# A helical minibinder against cytidine deaminase

A tyrosine projects from a helix of cytidine deaminase, offering a binder both an aromatic face and a hydroxyl group. Here it meets a 79-residue minibinder with two helices. All structures are computed, and each effect on binding is a model's judgement of the interface, not a measurement.

Target: MTHTNAQGDQVVTATAPADAAPRLPSDDVDWAALRTAATAAMRHAYAPYSSFPVGAAALTDDGRIVSGCNVENASYGVTLCAECSLVSQLHMTGGGKLVAFTCVDGDGATLMPCGRCRQLLFEHSTEGMLLETVSGIRTIDEVLPDAFGPRTLATYQQEH

Starting binder: GGHFNSPYMSAAEYMEFLQALRAFLLRWLQKIMNWMEEVLEAAGGNLSQEDEDKLAYLRAMAAETIEEIEEVEALMAAQ

Structure prediction before any mutation:
Amino acid sequence: MTHTNAQGDQVVTATAPADAAPRLPSDDVDWAALRTAATAAMRHAYAPYSSFPVGAAALTDDGRIVSGCNVENASYGVTLCAECSLVSQLHMTGGGKLVAFTCVDGDGATLMPCGRCRQLLFEHSTEGMLLETVSGIRTIDEVLPDAFGPRTLATYQQEH
Amino acid sequence: GGHFNSPYMSAAEYMEFLQALRAFLLRWLQKIMNWMEEVLEAAGGNLSQEDEDKLAYLRAMAAETIEEIEEVEALMAAQ
Repeated sequence: MTHTNAQGDQVVTATAPADAAPRLPSDDVDWAALRTAATAAMRHAYAPYSSFPVGAAALTDDGRIVSGCNVENASYGVTLCAECSLVSQLHMTGGGKLVAFTCVDGDGATLMPCGRCRQLLFEHSTEGMLLETVSGIRTIDEVLPDAFGPRTLATYQQEH
Repeated sequence: GGHFNSPYMSAAEYMEFLQALRAFLLRWLQKIMNWMEEVLEAAGGNLSQEDEDKLAYLRAMAAETIEEIEEVEALMAAQ
């Protein structure tokens, strides 16, 4: 099976039967490009309350890079994490799924997404989406083992 | 077909991840507490409305972080 990215290049994805999906090898991800995009996005952050800007970037299954930054609100519950605008950009630029993700702070240090944003990323990612984390490259499934969704629901019901 | 395999982590790997996440959340909480102390110190006893807005934001952020720590600790205890 092949896909064409936004630039017209043919992209080959290995599509397995419904109960298995291949993972993108970590070495095939240009993490430096993602960190550069995340840092650029961070410069647009609105963080007057914490003074803690955050940028995020991700690779899509058809080869695009999407990015986002945090936008704080005086009411904390309305604050938008960098992942929020990233997922919005994913859909505004053609949809699809995320296959690799990184997130940085103002010092260029890698961050862990908060619980809400891990669930948000889970919904919009391929199985086994790679994340750059403080403890190395991990999958979204590793950083959100209690995520609720069709895959998680089926596993939970079997165990109980 | 529909088999329950766990290709992602062993039980030991899951516990190691939870410990790493808990450690990160504790450091994050300490950073938030330090930011609140900096706001209070800079205000010198005269909190502006801007200072009060920052403190309210940071308290809410700390509360959410504490909830995440409690969730992780509950998952660790369930192992």

That tyrosine, the target's Tyr76, lies against binder helix 2, as does its Tyr49. Helix 1 runs past the target's Met112 and Phe52. Each variant is built on the running best, initially the starting binder, and compared with it.

## 1. E64D

Predicted affinity is about the same, so the substitution is not kept. On helix 2, the shorter Asp64 still touches and hydrogen-bonds to the target's Tyr76, but loses glutamate's salt bridge to target Arg116. That bridge appears dispensable.

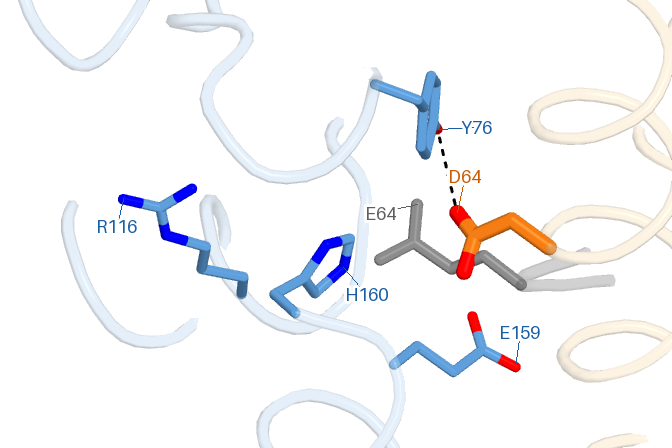
E64D near target Tyr76 and Arg116, with the old side chain gray, the new one orange and target residues blue. These views use one predicted model apiece and draw its polar contacts as dashes; the description keeps to bonds found in a majority of the models.

## 2. W28F

This substitution is expected to enhance affinity, and the variant becomes the running best. Either ring at this helix 1 position rests against the target's Phe52, while binder Tyr57 gains contact with target Ser50. The smaller ring may fit more comfortably, though the contacts do not establish why.

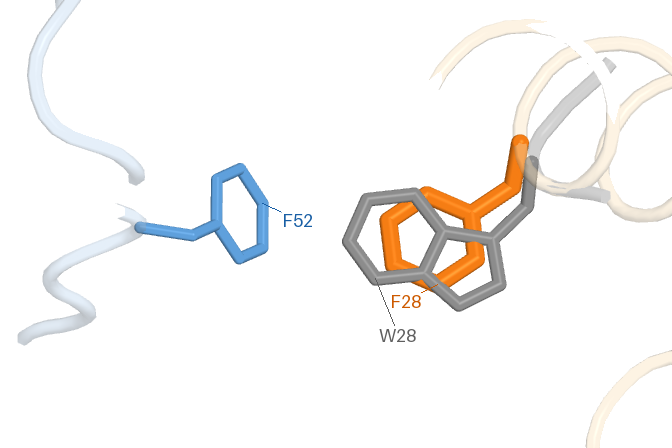
W28F beside the target's Phe52.

## 3. F4L, L21K, D53N, K54N

The variant is far less likely to bind, by the model, and is dropped. Beforehand, binder Phe4 touches target Pro145, Leu21 touches target Met112, and Asp53 and Lys54 meet target Tyr49. Afterwards, the binder cannot be placed reliably. A charged lysine facing nonpolar methionine is a plausible cost, but no substitution is isolated.

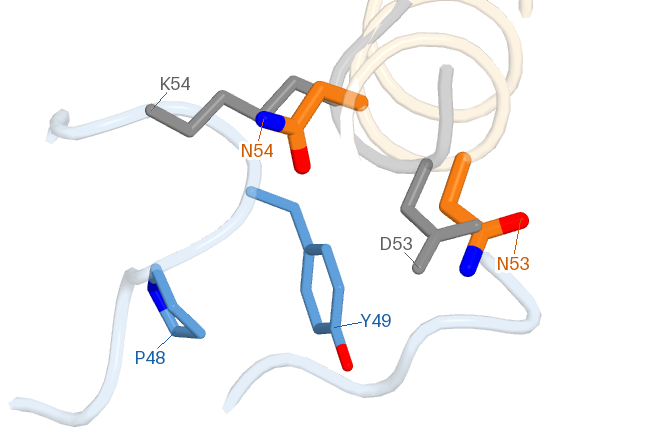
K54N and D53N near the target's Pro48 and Tyr49.

## 4. L21W

Predicted affinity is higher, and Trp21 is carried forward. Leucine at this helix 1 position reaches only the target's Met112, whereas tryptophan also reaches its Arg118 and Val143. The broad indole probably covers this patch more fully. As the binder shifts, its Phe17 gains target Thr133, and its Tyr8 loses target Asp141 and Glu127, including a hydrogen bond to the latter.

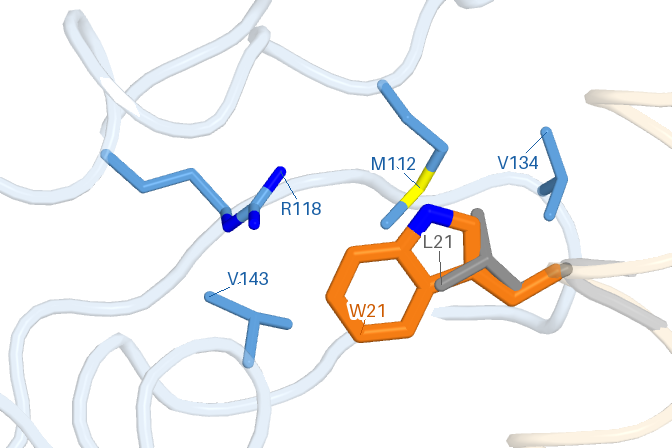
L21W among target Met112, Arg118, Val134 and Val143, with the old binder laid onto the new pose.

## 5. F24Q, W35R, A60E, E64D

Together these substitutions are predicted to be beneficial, and all enter the running best. On helix 1, Phe24 lies against the target's Leu111, Met112 and Val134. Gln24 stays against Leu111 and Val134 and hydrogen-bonds to the target backbone at Thr110 and Met112. An amide suits a loop with exposed peptide groups because it can both donate and accept hydrogen bonds. Arg35 retains tryptophan's contact with target Phe52 and adds a hydrogen bond to the neighbouring Ser51.

On helix 2, Glu60 and Asp64 preserve the contacts with target Tyr76. The pose moves: binder Ala20 gains target Val134, and binder Lys31 gains target Phe52 and a salt bridge to Asp107, while Trp21 loses target Val143. The new polar bonds may explain the gain, but no single substitution can take the credit.

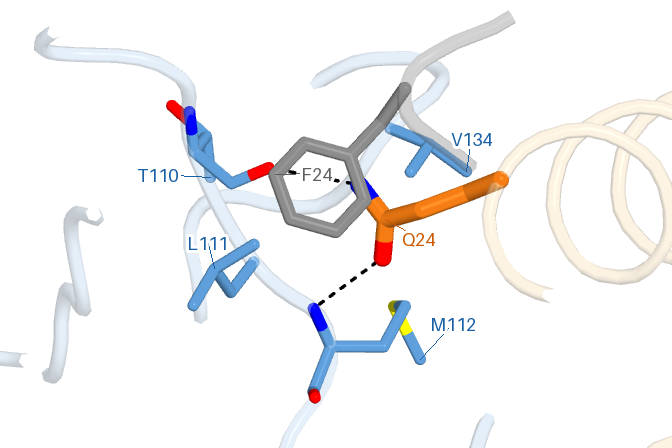
F24Q beside target Thr110, Leu111, Met112 and Val134.

## 6. Y8S, F17K, W21V, Q24T

This combination is expected to reduce affinity greatly and is discarded. Ser8 loses tyrosine's contact with target Glu142. Lys17 only grazes that glutamate, whereas Phe17 lies against the target's Met112, Thr133 and Val143. Val21 and Thr24 still touch Met112, but the contact between position 21 and target Arg118 disappears, as do the backbone hydrogen bonds from position 24. The combined loss of nonpolar cover and polar anchoring probably matters.

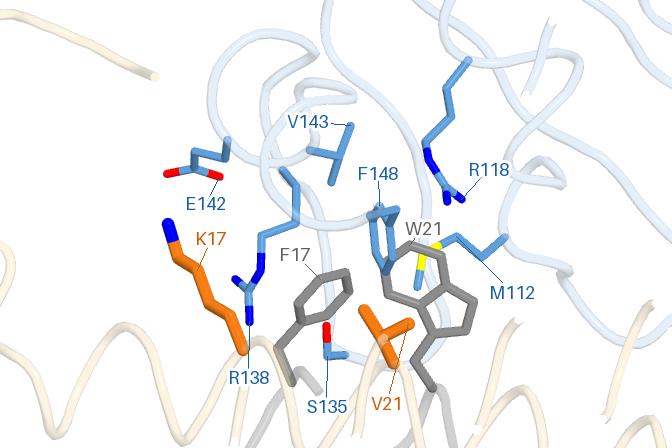
F17K and W21V near target Met112, Arg118, Glu142 and Val143.

## 7. E68L

The substitution is predicted to be neutral, and Glu68 stays on helix 2. Leucine gives up the salt bridge to the target's Arg118, only brushing that residue and Gly115. Either the bridge contributes little, or a new hydrogen bond from binder Ser6 to target Glu142 compensates.

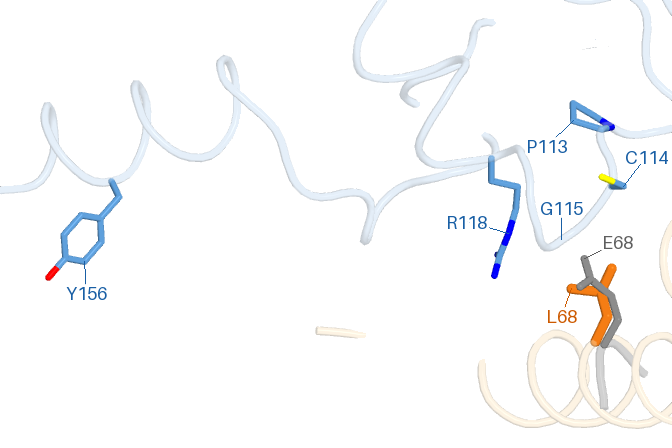
E68L near the target's Gly115 and Arg118.

## 8. D53E

Predicted affinity hardly moves, leaving Asp53 in place. Both acids lie against the target's Tyr49 from helix 2, so the extra methylene seems to add nothing.

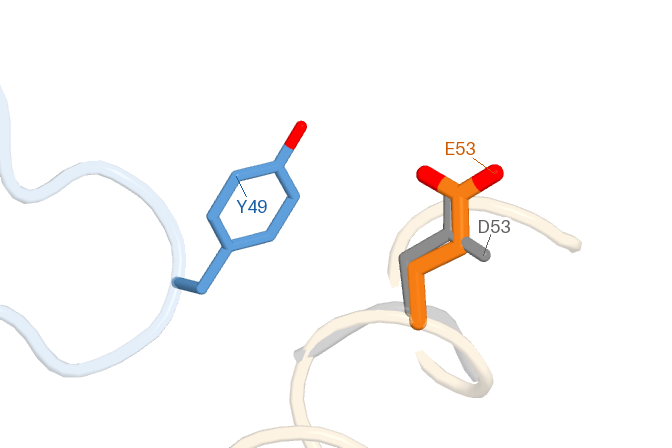
D53E beside the target's Tyr49.

## 9. E67S

By the model, this variant is about as likely to bind as the running best, which stands. Neither glutamate nor serine at this helix 2 position makes a lasting target contact.

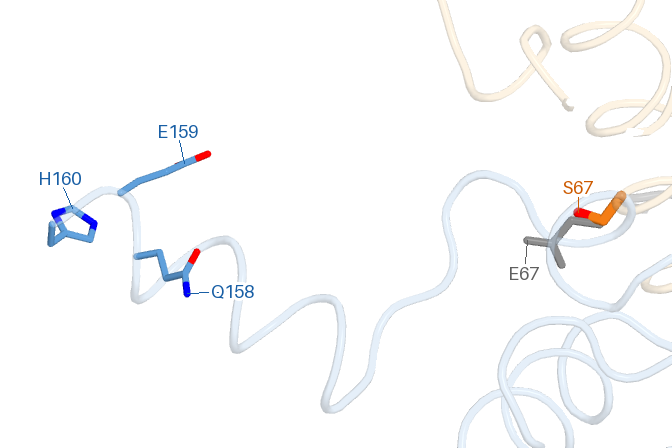
E67S with target Gln158, Glu159 and His160.

## 10. L58Y

Predicted affinity is lower, so helix 2 keeps Leu58. Tyrosine maintains leucine's contact with target Ser50 and adds a hydrogen bond to its backbone. However, the binder shifts, losing the Lys31 salt bridge to target Asp105, the Arg35 hydrogen bond to target Ser51, and Tyr57's packing against target Thr79. Accommodating the larger ring seems to cost more than the new bond returns.

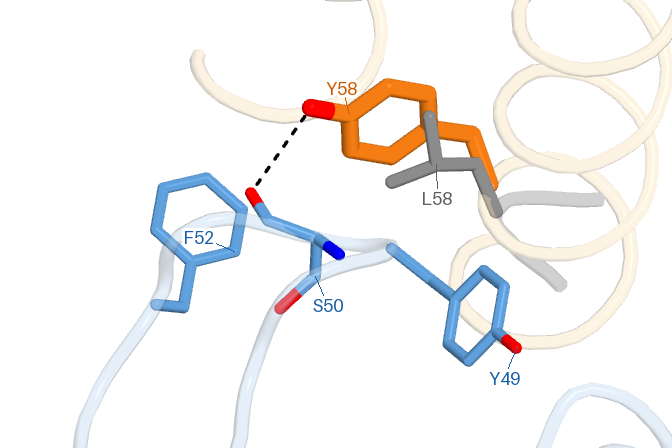
L58Y near target Tyr49, Ser50 and Phe52.

## 11. I32Y, R35K, K54A, E71K

The set is predicted to be deleterious and is not kept. Tyr32 settles against the target's Phe52, which isoleucine only grazes, while binder Phe28 and Met61 lose that ring. Lys35 still touches it but lacks arginine's hydrogen bond to target Ser51. Ala54 retains target Tyr49, and Lys71 loses glutamate's faint contacts with target Arg118 and Tyr156. Disturbed packing around Phe52 is one possible cause.

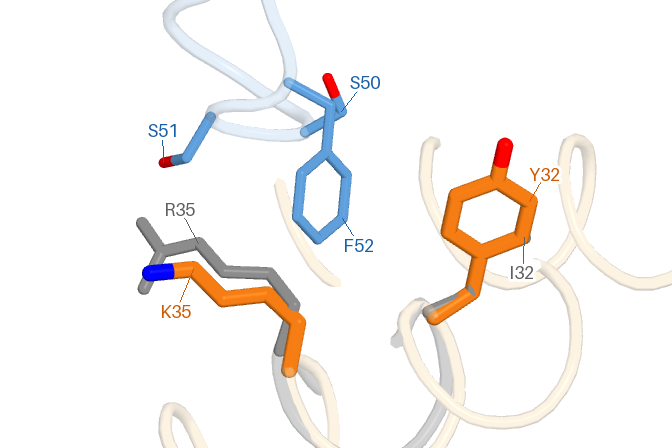
R35K and I32Y beside target Ser50, Ser51 and Phe52.

## 12. P7A

Affinity is expected to stay about level, and Pro7 remains. This binder loop proline has no persistent partner, and alanine only skims target Glu142, although the pose shifts.

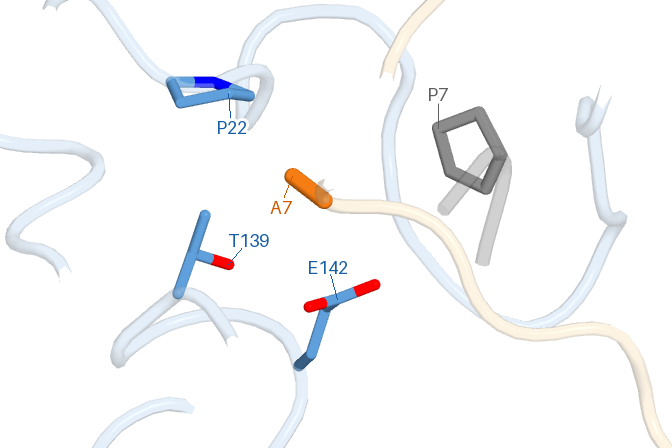
P7A near target Thr139 and Glu142, with the old binder laid onto the new pose.

## 13. P7A, F28Y, L75E, A78Q

Taken together, these substitutions are predicted to be neutral, and none is adopted. Tyr28 meets target Phe52 more lightly than phenylalanine does. On helix 2, Glu75 keeps leucine's contact with target Phe148 but loses Tyr156. Binder positions 7 and 78 have no stable partner before or after. The thinner contacts appear tolerable in this combination.

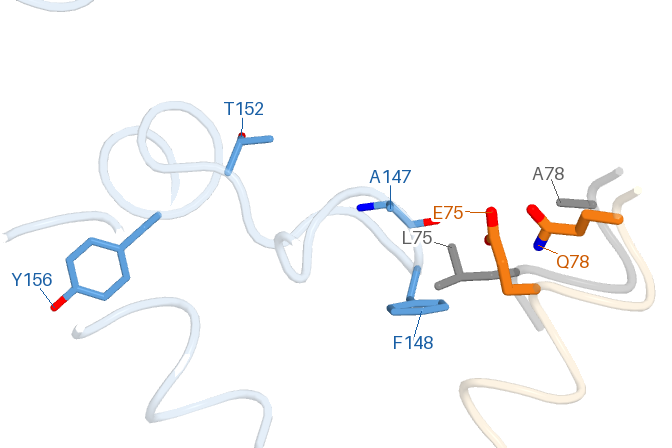
L75E and A78Q near target Phe148 and Tyr156.

## 14. Y8I

Predicted affinity is similar, so the binder loop keeps Tyr8. Isoleucine likewise leans on target Glu142, and in the shifted pose the backbone of binder Met9 hydrogen-bonds to that glutamate. An aromatic ring seems unnecessary here.

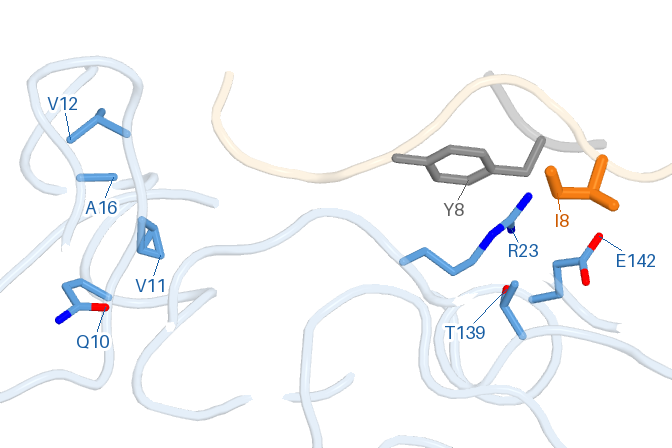
Y8I near target Thr139 and Glu142.

## 15. G2Q

The model finds binding about equally likely, and Gly2 stays. Neither residue engages the target from this loop position. New contacts from binder Ser6 to target Glu142 and from binder Glu68 to target Cys114 bring no evident benefit.

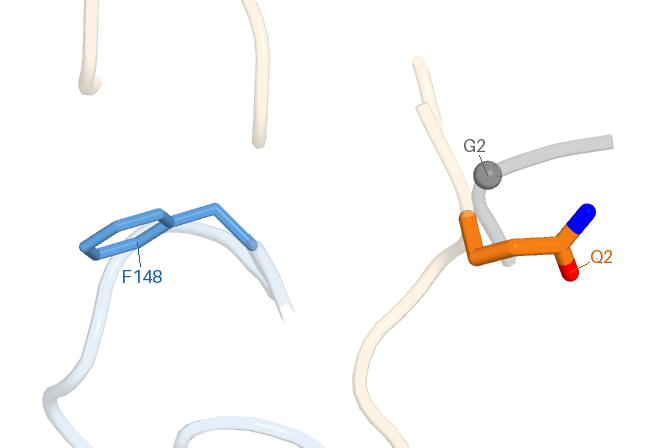
G2Q with the target's Phe148.

## 16. H3F

This substitution is predicted to be neutral and is set aside. Like histidine, phenylalanine in this loop finds no regular partner on the target, so its greater hydrophobicity presumably goes unused.

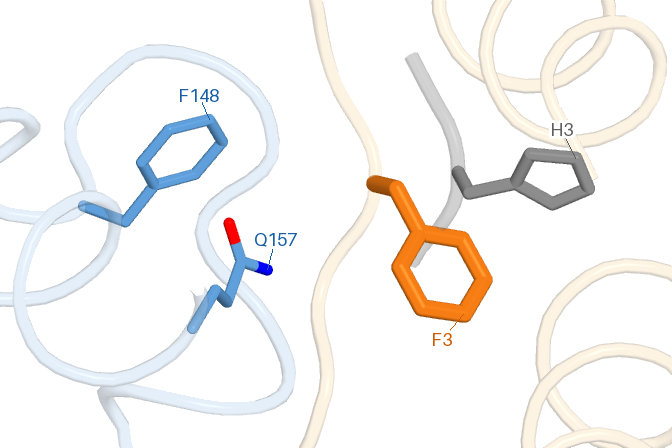
H3F with target Phe148 and Gln157.

## 17. H3Q

Predicted affinity is essentially unchanged, and His3 remains. Glutamine also forms no lasting target contact, suggesting that this loop position is indifferent to the chemistry tried.

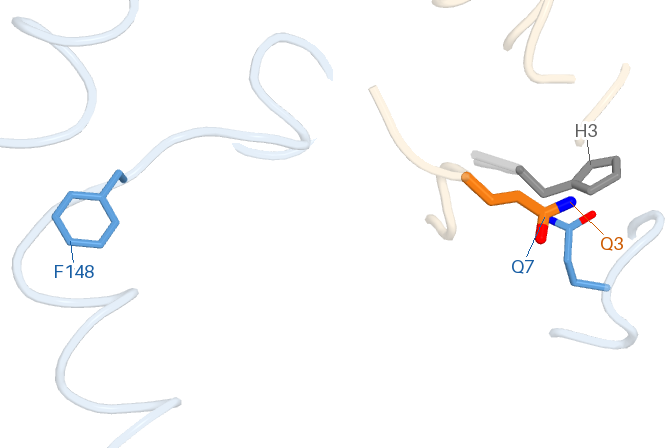
H3Q with target Gln7 and Phe148.

## The resulting design

The overall best is variant 5, which carries L21W, F24Q, W28F, W35R, A60E and E64D. Its predicted affinity is far higher than the starting binder's, and its interface is modelled with confidence.

Final binder: GGHFNSPYMSAAEYMEFLQAWRAQLLRFLQKIMNRMEEVLEAAGGNLSQEDEDKLAYLREMAADTIEEIEEVEALMAAQ

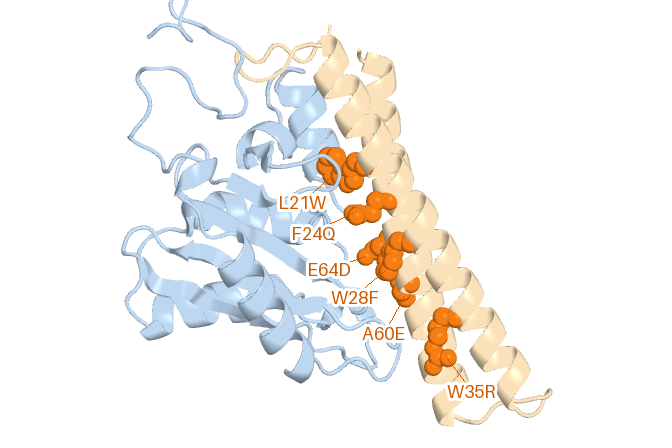
The final complex, with the target pale blue, the binder pale orange and side chains that differ from the start as orange spheres.

## What this target wants

On helix 1, the predictions favor a broad aromatic at position 21, against target Met112 and Arg118, and phenylalanine over tryptophan at 28, against target Phe52. Single substitutions support both choices. Grouped substitutions give less direct support to nonpolar Phe17, to Gln24 bonding with the target backbone, and to Arg35 reaching target Ser51. Binder Lys31 supplies a positive charge for target Asp105 and Asp107.

On helix 2, the modelled interface uses Tyr57 and Met61, neither of them varied, and either acid at 64 around target Tyr76. Leucine is favored over tyrosine at 58. Binder positions 2, 3, 7, 8, 53, 67 and 68 tolerate the single substitutions tried, without gain.

The predictions argue against a bulky ring at 58 and, more tentatively, against crowding target Phe52 or placing small or charged side chains where binder aromatics cover target Met112.